Reshaping a nanobody against a DUF6916 domain

The target, a DUF6916 domain-containing protein from an Acidobacteriota bacterium, poses a problem of mixed chemistry. At the site in question, a helix, a short stretch of strand and neighbouring loops bring oily side chains together with acidic ones and exposed backbone. A binder has to cover the nonpolar parts without leaving buried polar groups short of partners. All structures and binding effects described here are computed predictions, and none is a laboratory measurement.

The target sequence is: MLDQLTIETFEPLVGTTFWLHTQDETGRRKIQLRLERAAKVMESEAAHLPRNPFSLYFLGPGSIYLEQKIYHLTQEDAFPEGLDIFLVPISKEANGYQYEAVFV

The starting binder, a nanobody of 115 residues, is: EVQLVESGGGLVQTGDSLRLSCAASGSTVSSYSVAWFRQAPGKQRELVARVTKGGSTNYADFAKVRFTISRDTAKQTVYLQMSSLRPEDTAVYYCAVYKPREVYWGQGTQVTVSS

The predicted pose of the binder on its target:
């Protein structure tokens, strides 16, 4: 399923909100992430892969740190049922925490 | 299946206004979110404005003040009203429809803003 997605699926979603669905002591939570960028991964060989690798970059709130983990994310237009994405925190920005999801 | 036809592009001068139209087949505009993107030579395609199927709008920072997206669900048409045009707005403007796991694109309409 995730291995069938391409960067072209996500490029038109840059600037839109993804909702991260999780659960804490008080019940279900939704955390707003903004898809900031989709970028091709530089590669020496992609011709033998089912797809070219790419990365997605998300910005989340500075008040909530998300550890490296698989999360369920929804996006109202393209992924209303959601998809499970492995997010890796990569930096703390002035506007919040930045995360990367690599698709290979 | 989905057919999108952009129109309204052309050559204009700095400071002019221009209205782009995106005519969509069937009940596309009432069923799905629709957006305008643009692509300048040598640059990546970027969001200009988006209207959700529920009617909410979303704008890129450069477009927030000068551009307005709107729709006419009876005509299944989405508009981009552009005002105070600048040479950096020169690009091919594309209409896009968001369907689950898939985006449909129009052919694009050229906007050229001269100084």
């Amino acid at each position: 399923m995730l291995d069938q997605l391409t960067i072209e699926t996500f490029e038109p979603l840059v600037g839109t909100t993804f909702w991260l669905h999780t659960q804490d002591e008080t019940g279900r939570r939704k955390i707003q992430l903004r898809l900031e960028r989709a970028a091709k991964v530089m590669e020496s060989e992609a011709a033998h892969l089912p797809r070219n690798p790419f990365s997605l970059y998300f910005l989340g709130p500075g008040s909530i740190y998300l550890e490296q983990k698989i999360y369920h994310l929804t996006q109202e237009d393209a992924f209303p049922e959601g998809l499970d994405i492995f997010l890796v925190p990569i930096s703390k920005e002035a506007n919040g925490y930045q995360y990367e999801a690599v698709f290979v | 299946e989905v057919q999108l036809v952009e129109s309204g592009g052309g050559l204009v001068q700095t400071g002019d206004s221009l209205r782009l139209s995106c005519a969509a087949s069937g009940s596309t505009v009432s069923s799905y979110s629709v957006a305008w993107f643009r692509q300048a030579p040598g640059k990546q395609r970027e969001l200009v404005a988006r209207v959700t199927k529920g009617g909410s709008t979303n704008y890129a920072d450069f477009a927030k003040v000068r551009f307005t997206i709107s729709r006419d669900t009876a005509k299944q048409t989405v508009y981009l009203q552009m005002s105070s045009l600048r040479p950096e707005d020169t690009a091919v403007y594309y209409c896009a429809v968001y369907k689950p796991r898939e985006v449909y694109w129009g052919q694009g309409t050229q906007v050229t803003v001269s100084s």

Residues are numbered sequentially along each chain, not by an antibody scheme. Each step makes one or more replacements in the running best, which at first is the starting binder. Its position on the target cannot be predicted reliably.

N58I, compared with the running best, is predicted to reduce affinity for the target. The replacement exchanges a polar amide in the binder's CDR2 loop for a branched hydrocarbon. Neither version settles into a trustworthy arrangement, so contacts cannot explain the loss, and N58 stays.

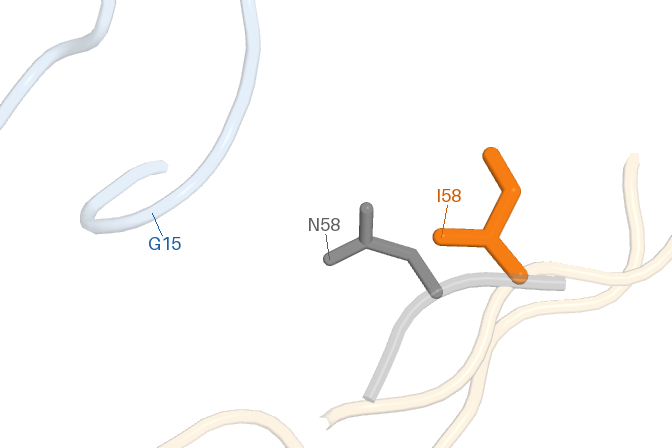
N58I is shown near target G15, with the old side chain gray, the new one orange and target residues blue. Here and below, any dashes link polar atoms that lie close in one sampled model; only those that persist from model to model count as bonds in the text.

Relative to the running best, R50H+Y98E weakens the predicted association with the target. The binder gives up a long, positive side chain in CDR2 and trades an aromatic ring in CDR3 for an acid. The docking is uncertain before and after, and neither replacement can be singled out. Both are dropped.

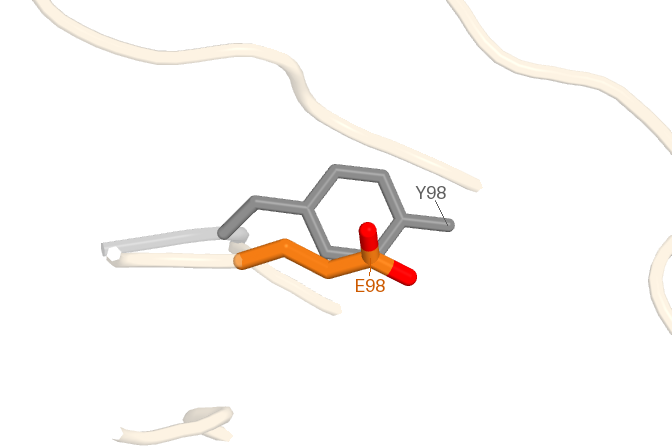
Y98E is shown with the old binder laid onto the new pose, and no target residue is close enough to draw.

T28V+R101G, in the binder's CDR1 and CDR3, disfavors binding to the target in the prediction. Valine removes a hydroxyl, while glycine removes a whole side chain and allows more backbone motion. Again there are no dependable contacts to interpret, and the starting binder remains the running best.

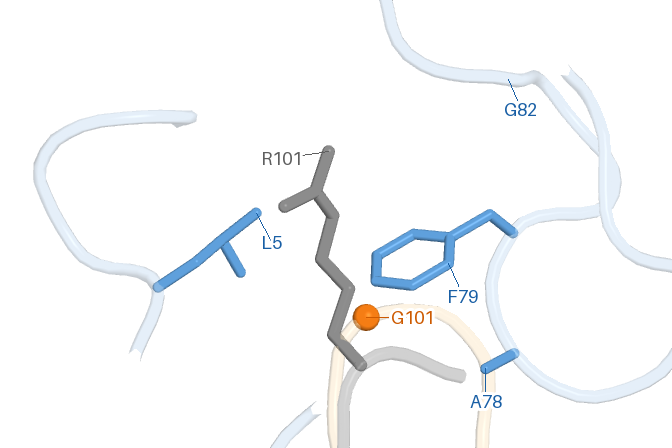
R101G is shown with target L5, A78, F79 and G82.

Given V103T, the model expects improved binding. The binder now takes up a definite position, with T103 in CDR3 resting against target P12. Threonine has nearly the shape of valine but carries a hydroxyl in place of one methyl group. It may suit a partly exposed position by touching the proline ring while remaining comfortable in water, though this contact alone does not explain why the whole complex settles. V103T is carried forward.

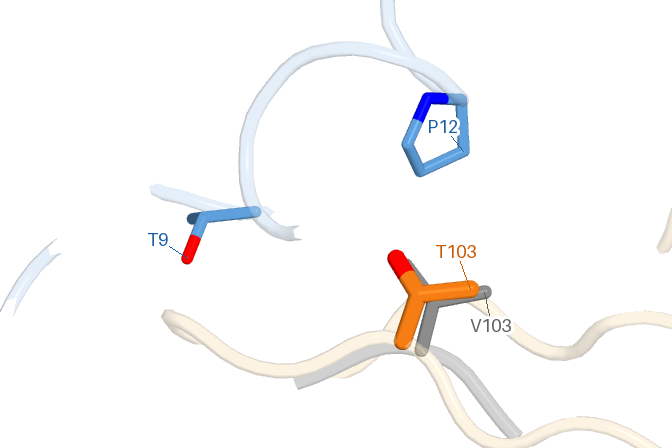
V103T is shown with target T9 and P12.

Consider R101W+E102R, both in CDR3. Relative to the running best, the predicted affinity is raised. Binder R101 already lies against target M1 and F79 and forms a backbone-to-backbone hydrogen bond with target A78. Tryptophan keeps these interactions and also reaches target L5 and L83. A broad aromatic ring plausibly suits this oily cluster better than a charged group does. Position 102 makes no lasting contact as either glutamate or arginine, but its charge reversal could still contribute, so the gain belongs to the pair. Both replacements are kept.

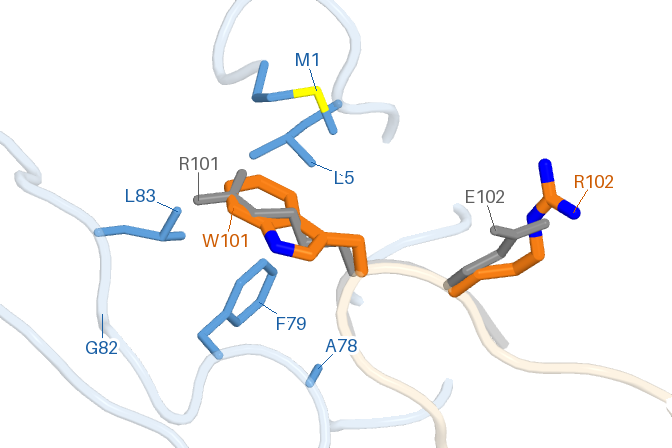
R101W+E102R is shown with target M1, L5, A78, F79, G82 and L83.

For Y98N+W101L in the binder, the computed verdict is much worse binding. In the running best, binder Y98 hydrogen-bonds to the backbone of target P12 and nestles against target P12, L13 and D77, while W101 covers the oily cluster. With both rings replaced by smaller side chains, the model can no longer place the binder reliably. Lost surface coverage is a likely cause, though its share at each position is unknown. The pair is discarded.

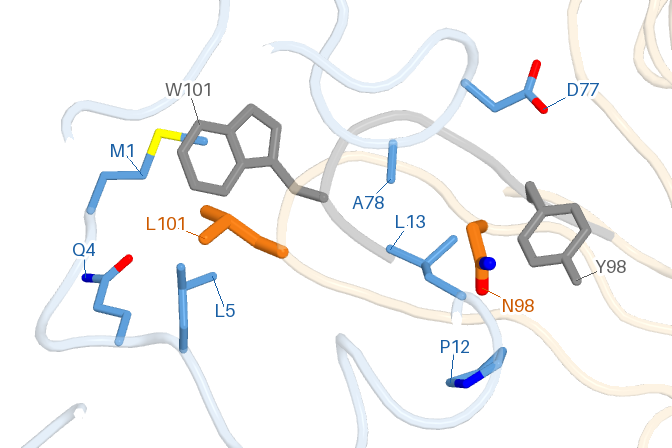
Y98N+W101L is shown with target M1, Q4, L5, P12, L13, D77 and A78.

T103E, compared with the running best, is predicted to reduce affinity sharply. A compact side chain touching target P12 becomes a longer, negative one, and the docking turns uncertain. A carboxylate may be poorly accommodated beside a proline ring on an already acidic target. Since valine also does less well here, the position seems to prefer something both small and polar. T103 stays.

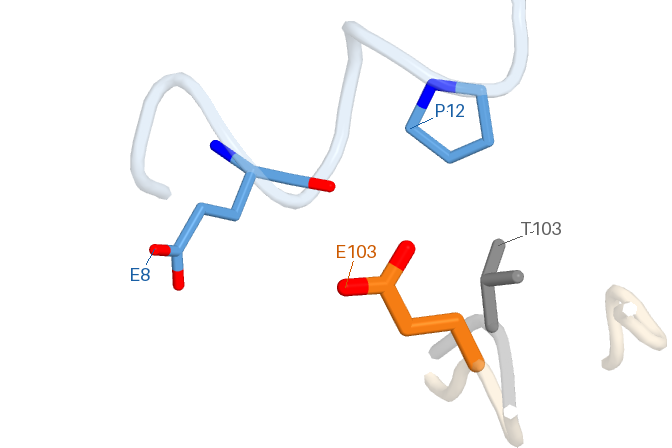
T103E is shown near target E8 and P12, with the variant laid onto the earlier design's pose.

Relative to the running best, S33Y+W101Y greatly weakens the modelled association. Binder S33 in CDR1 had been hydrogen-bonding to target D77. Tyrosine also has a hydroxyl but holds it much farther from the backbone, and its bulk may not fit. At binder position 101, tyrosine offers a smaller, more polar ring to the cluster around target F79. Either could account for the loss of a well-defined complex, and neither is kept.

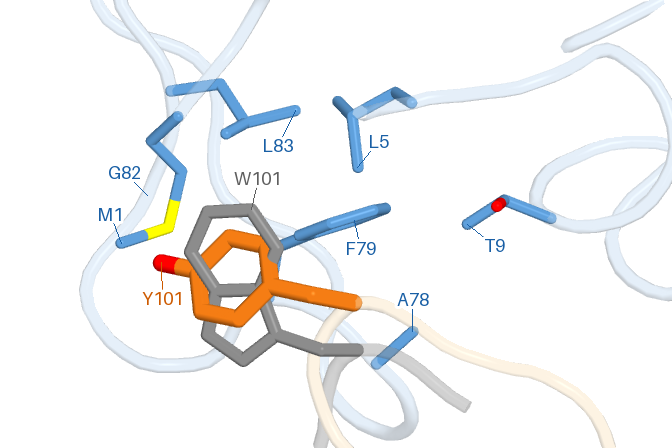
W101Y is shown with target M1, L5, T9, A78, F79, G82 and L83.

K53Q+W101M, within the binding loops, strongly disfavors binding in the prediction. Binder K53 in CDR2 had been lying against target E76, and glutamine removes a positive charge from beside that acid. Methionine keeps binder position 101 nonpolar but lacks the flat, rigid face of tryptophan. No reliable arrangement emerges, and the pair is dropped. Leucine, tyrosine and methionine have each appeared here in a much poorer design, which suggests that tryptophan matters, but each came with a second replacement.

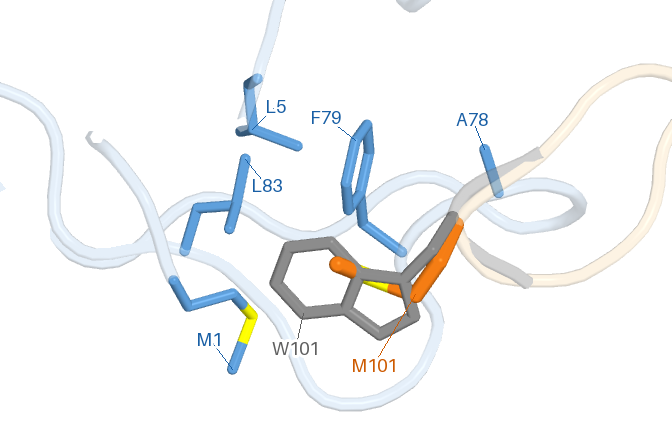
W101M is shown with target M1, L5, A78, F79 and L83.

Given Y98I, the model expects greatly diminished binding. The binder still docks, with isoleucine touching target P12, L13 and D77 as tyrosine did, and also A78. Elsewhere, binder F37 meets target E11, binder R45 forms a salt bridge with that glutamate, and binder R50 hydrogen-bonds to the backbone of target P12. What disappears is the aromatic ring and its own hydrogen bond to that backbone. The new contacts apparently do not compensate, a reminder that more contacts need not mean a better design. Y98 stays.

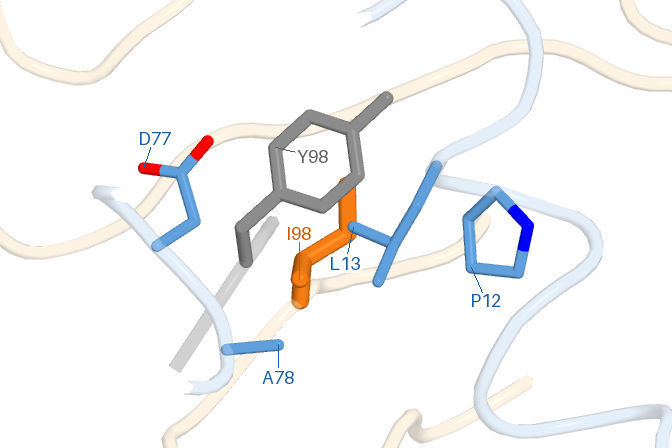
Y98I is shown with target P12, L13, D77 and A78.

Consider Y98F. Relative to the running best, the predicted affinity is lowered by a wide margin. Phenylalanine retains the ring and lacks only the hydroxyl, yet the binder's position becomes uncertain. This small difference suggests that the hydrogen bond to the backbone of target P12 is central, since ring surface alone is not enough. The replacement is discarded.

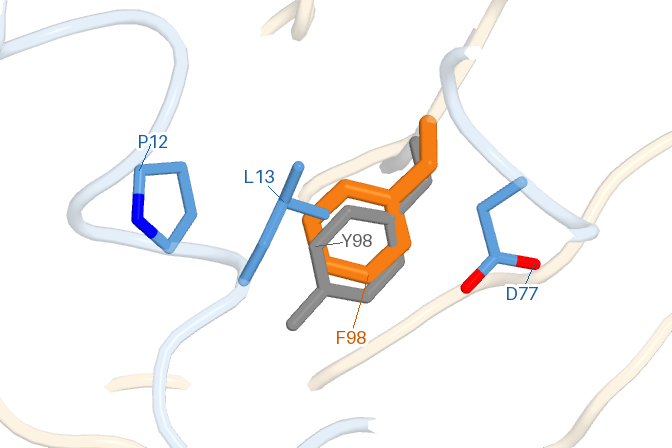
Y98F is shown with target P12, L13 and D77.

For K99Y in the binder, the computed verdict is roughly steady binding. Lysine and tyrosine both only graze target D77 and A78, which may be why such different side chains are interchangeable at this CDR3 position. Binder W101 also loses touch with target L83, at no evident net cost. With nothing gained, K99 is retained.

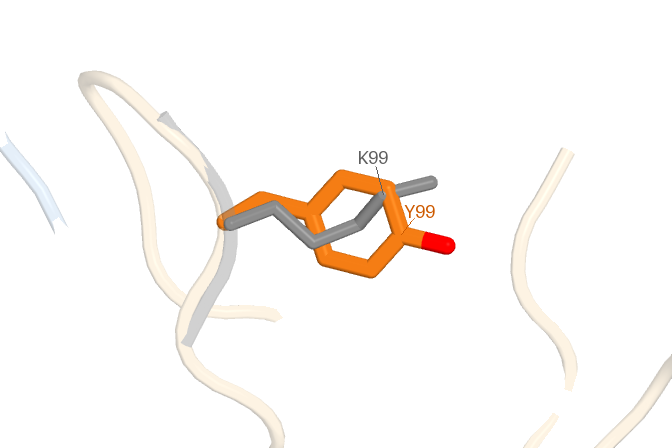
K99Y is shown, with no target residue close enough to draw.

Y98T, compared with the running best, is predicted to reduce affinity severely. Threonine has a hydroxyl, but it sits close to the binder's backbone, probably too far back to reach target P12 as tyrosine does. It also offers little surface to target L13 and D77. The complex loses its definition, and Y98 remains.

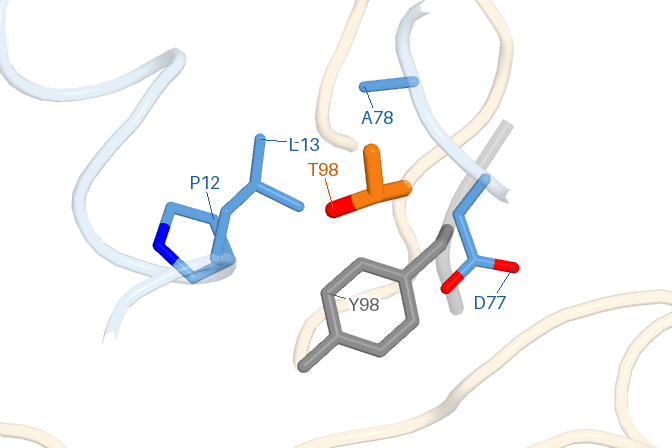
Y98T is shown with target P12, L13, D77 and A78.

Relative to the running best, Y32K+S33T strengthens the predicted association. In CDR1, binder T33 keeps the hydrogen bond that serine made to target D77 and now also presses against that residue, plausibly through its added methyl group. Binder position 32 has no persistent contact before or after, though lysine may help through long-range attraction to the acidic target. Meanwhile, binder R50 gains hydrogen bonds to the backbone of target P12 and V14, and binder K53 gains one to the backbone of target E76. The interface seems to seat more closely, although the credit cannot be divided. Both replacements are carried forward.

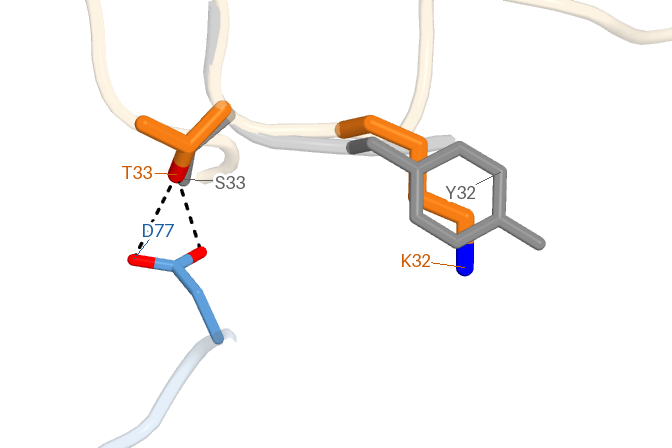
Y32K+S33T is shown with target D77.

Y98S, in the binder's CDR3, heavily disfavors binding in the prediction. Serine supplies a hydroxyl without the ring that carries it to the backbone of target P12 and covers target L13. No dependable docking results, as with threonine, so a hydroxyl alone appears insufficient. The replacement is dropped.

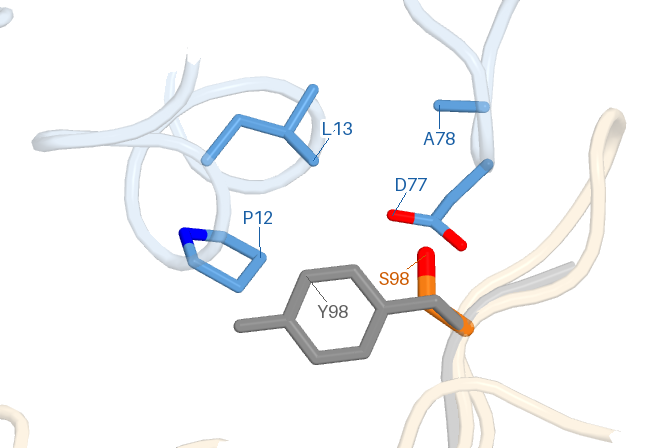
Y98S is shown near target P12, L13, D77 and A78, with the variant laid onto the earlier design's pose.

Given Y98R, the model expects much diminished binding. Arginine is long, can donate hydrogen bonds and might seem a match for target D77, but the binder's placement becomes unreliable. A flexible, charged chain probably cannot reproduce the way tyrosine fits against target P12 and L13 while holding a hydroxyl in place. Y98 is kept.

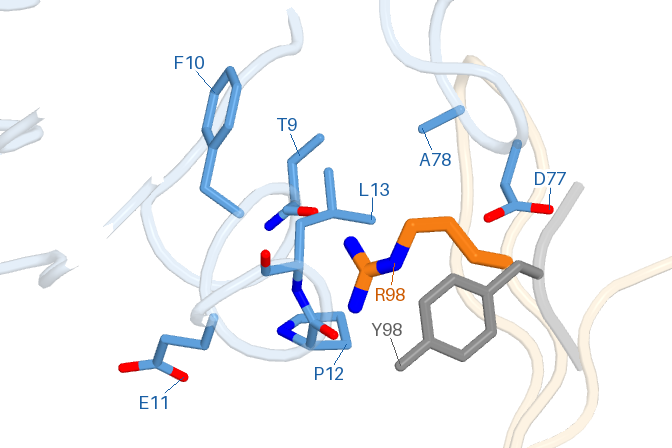
Y98R is shown near target T9, F10, E11, P12, L13, D77 and A78, with the variant laid onto the earlier design's pose.

The best design overall carries Y32K+S33T+R101W+E102R+V103T. It is predicted to bind far better than the starting nanobody, although its modelled interface is only moderately certain.

Its sequence is: EVQLVESGGGLVQTGDSLRLSCAASGSTVSSKTVAWFRQAPGKQRELVARVTKGGSTNYADFAKVRFTISRDTAKQTVYLQMSSLRPEDTAVYYCAVYKPWRTYWGQGTQVTVSS

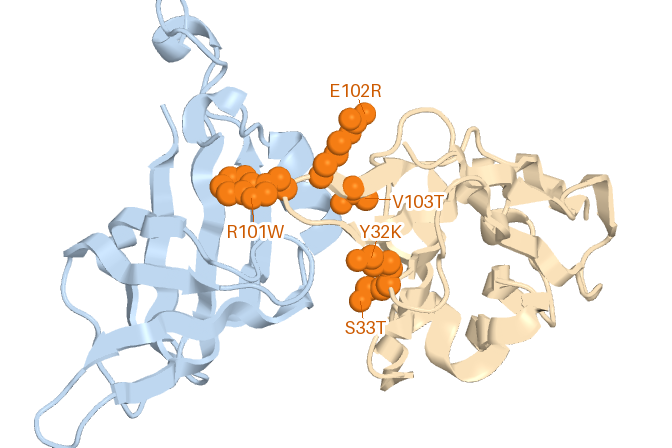
The whole final complex is shown with the target pale blue, the binder pale orange and the side chains that differ from the start as orange spheres.

The predictions favor a binder that surrounds target P12 and covers the nearby oily cluster. At binder position 98 they call for tyrosine, apparently for its ring and hydroxyl together. Small, polar T103 and the framework aromatics F37 and W105 complete the binder's hold on that proline. At binder position 101 they favor designs with tryptophan, spread over target M1, L5 and F79 and linked through its backbone to target A78, while binder P100 rests on target P80.

The polar part of the site appears to want well-placed hydrogen-bond donors. Binder T33 meets target D77, binder K53 meets target E76, and binder R50 bonds to the backbone of target P12 and V14 while lying against target T16. Binder positions 32, 99 and 102 contribute little direct contact. The predictions argue most clearly against replacing binder Y98 or putting an acid at 103 and, less conclusively, against a smaller side chain at 101, a bulky one at 33, or giving up the positive charge at 50 or 53.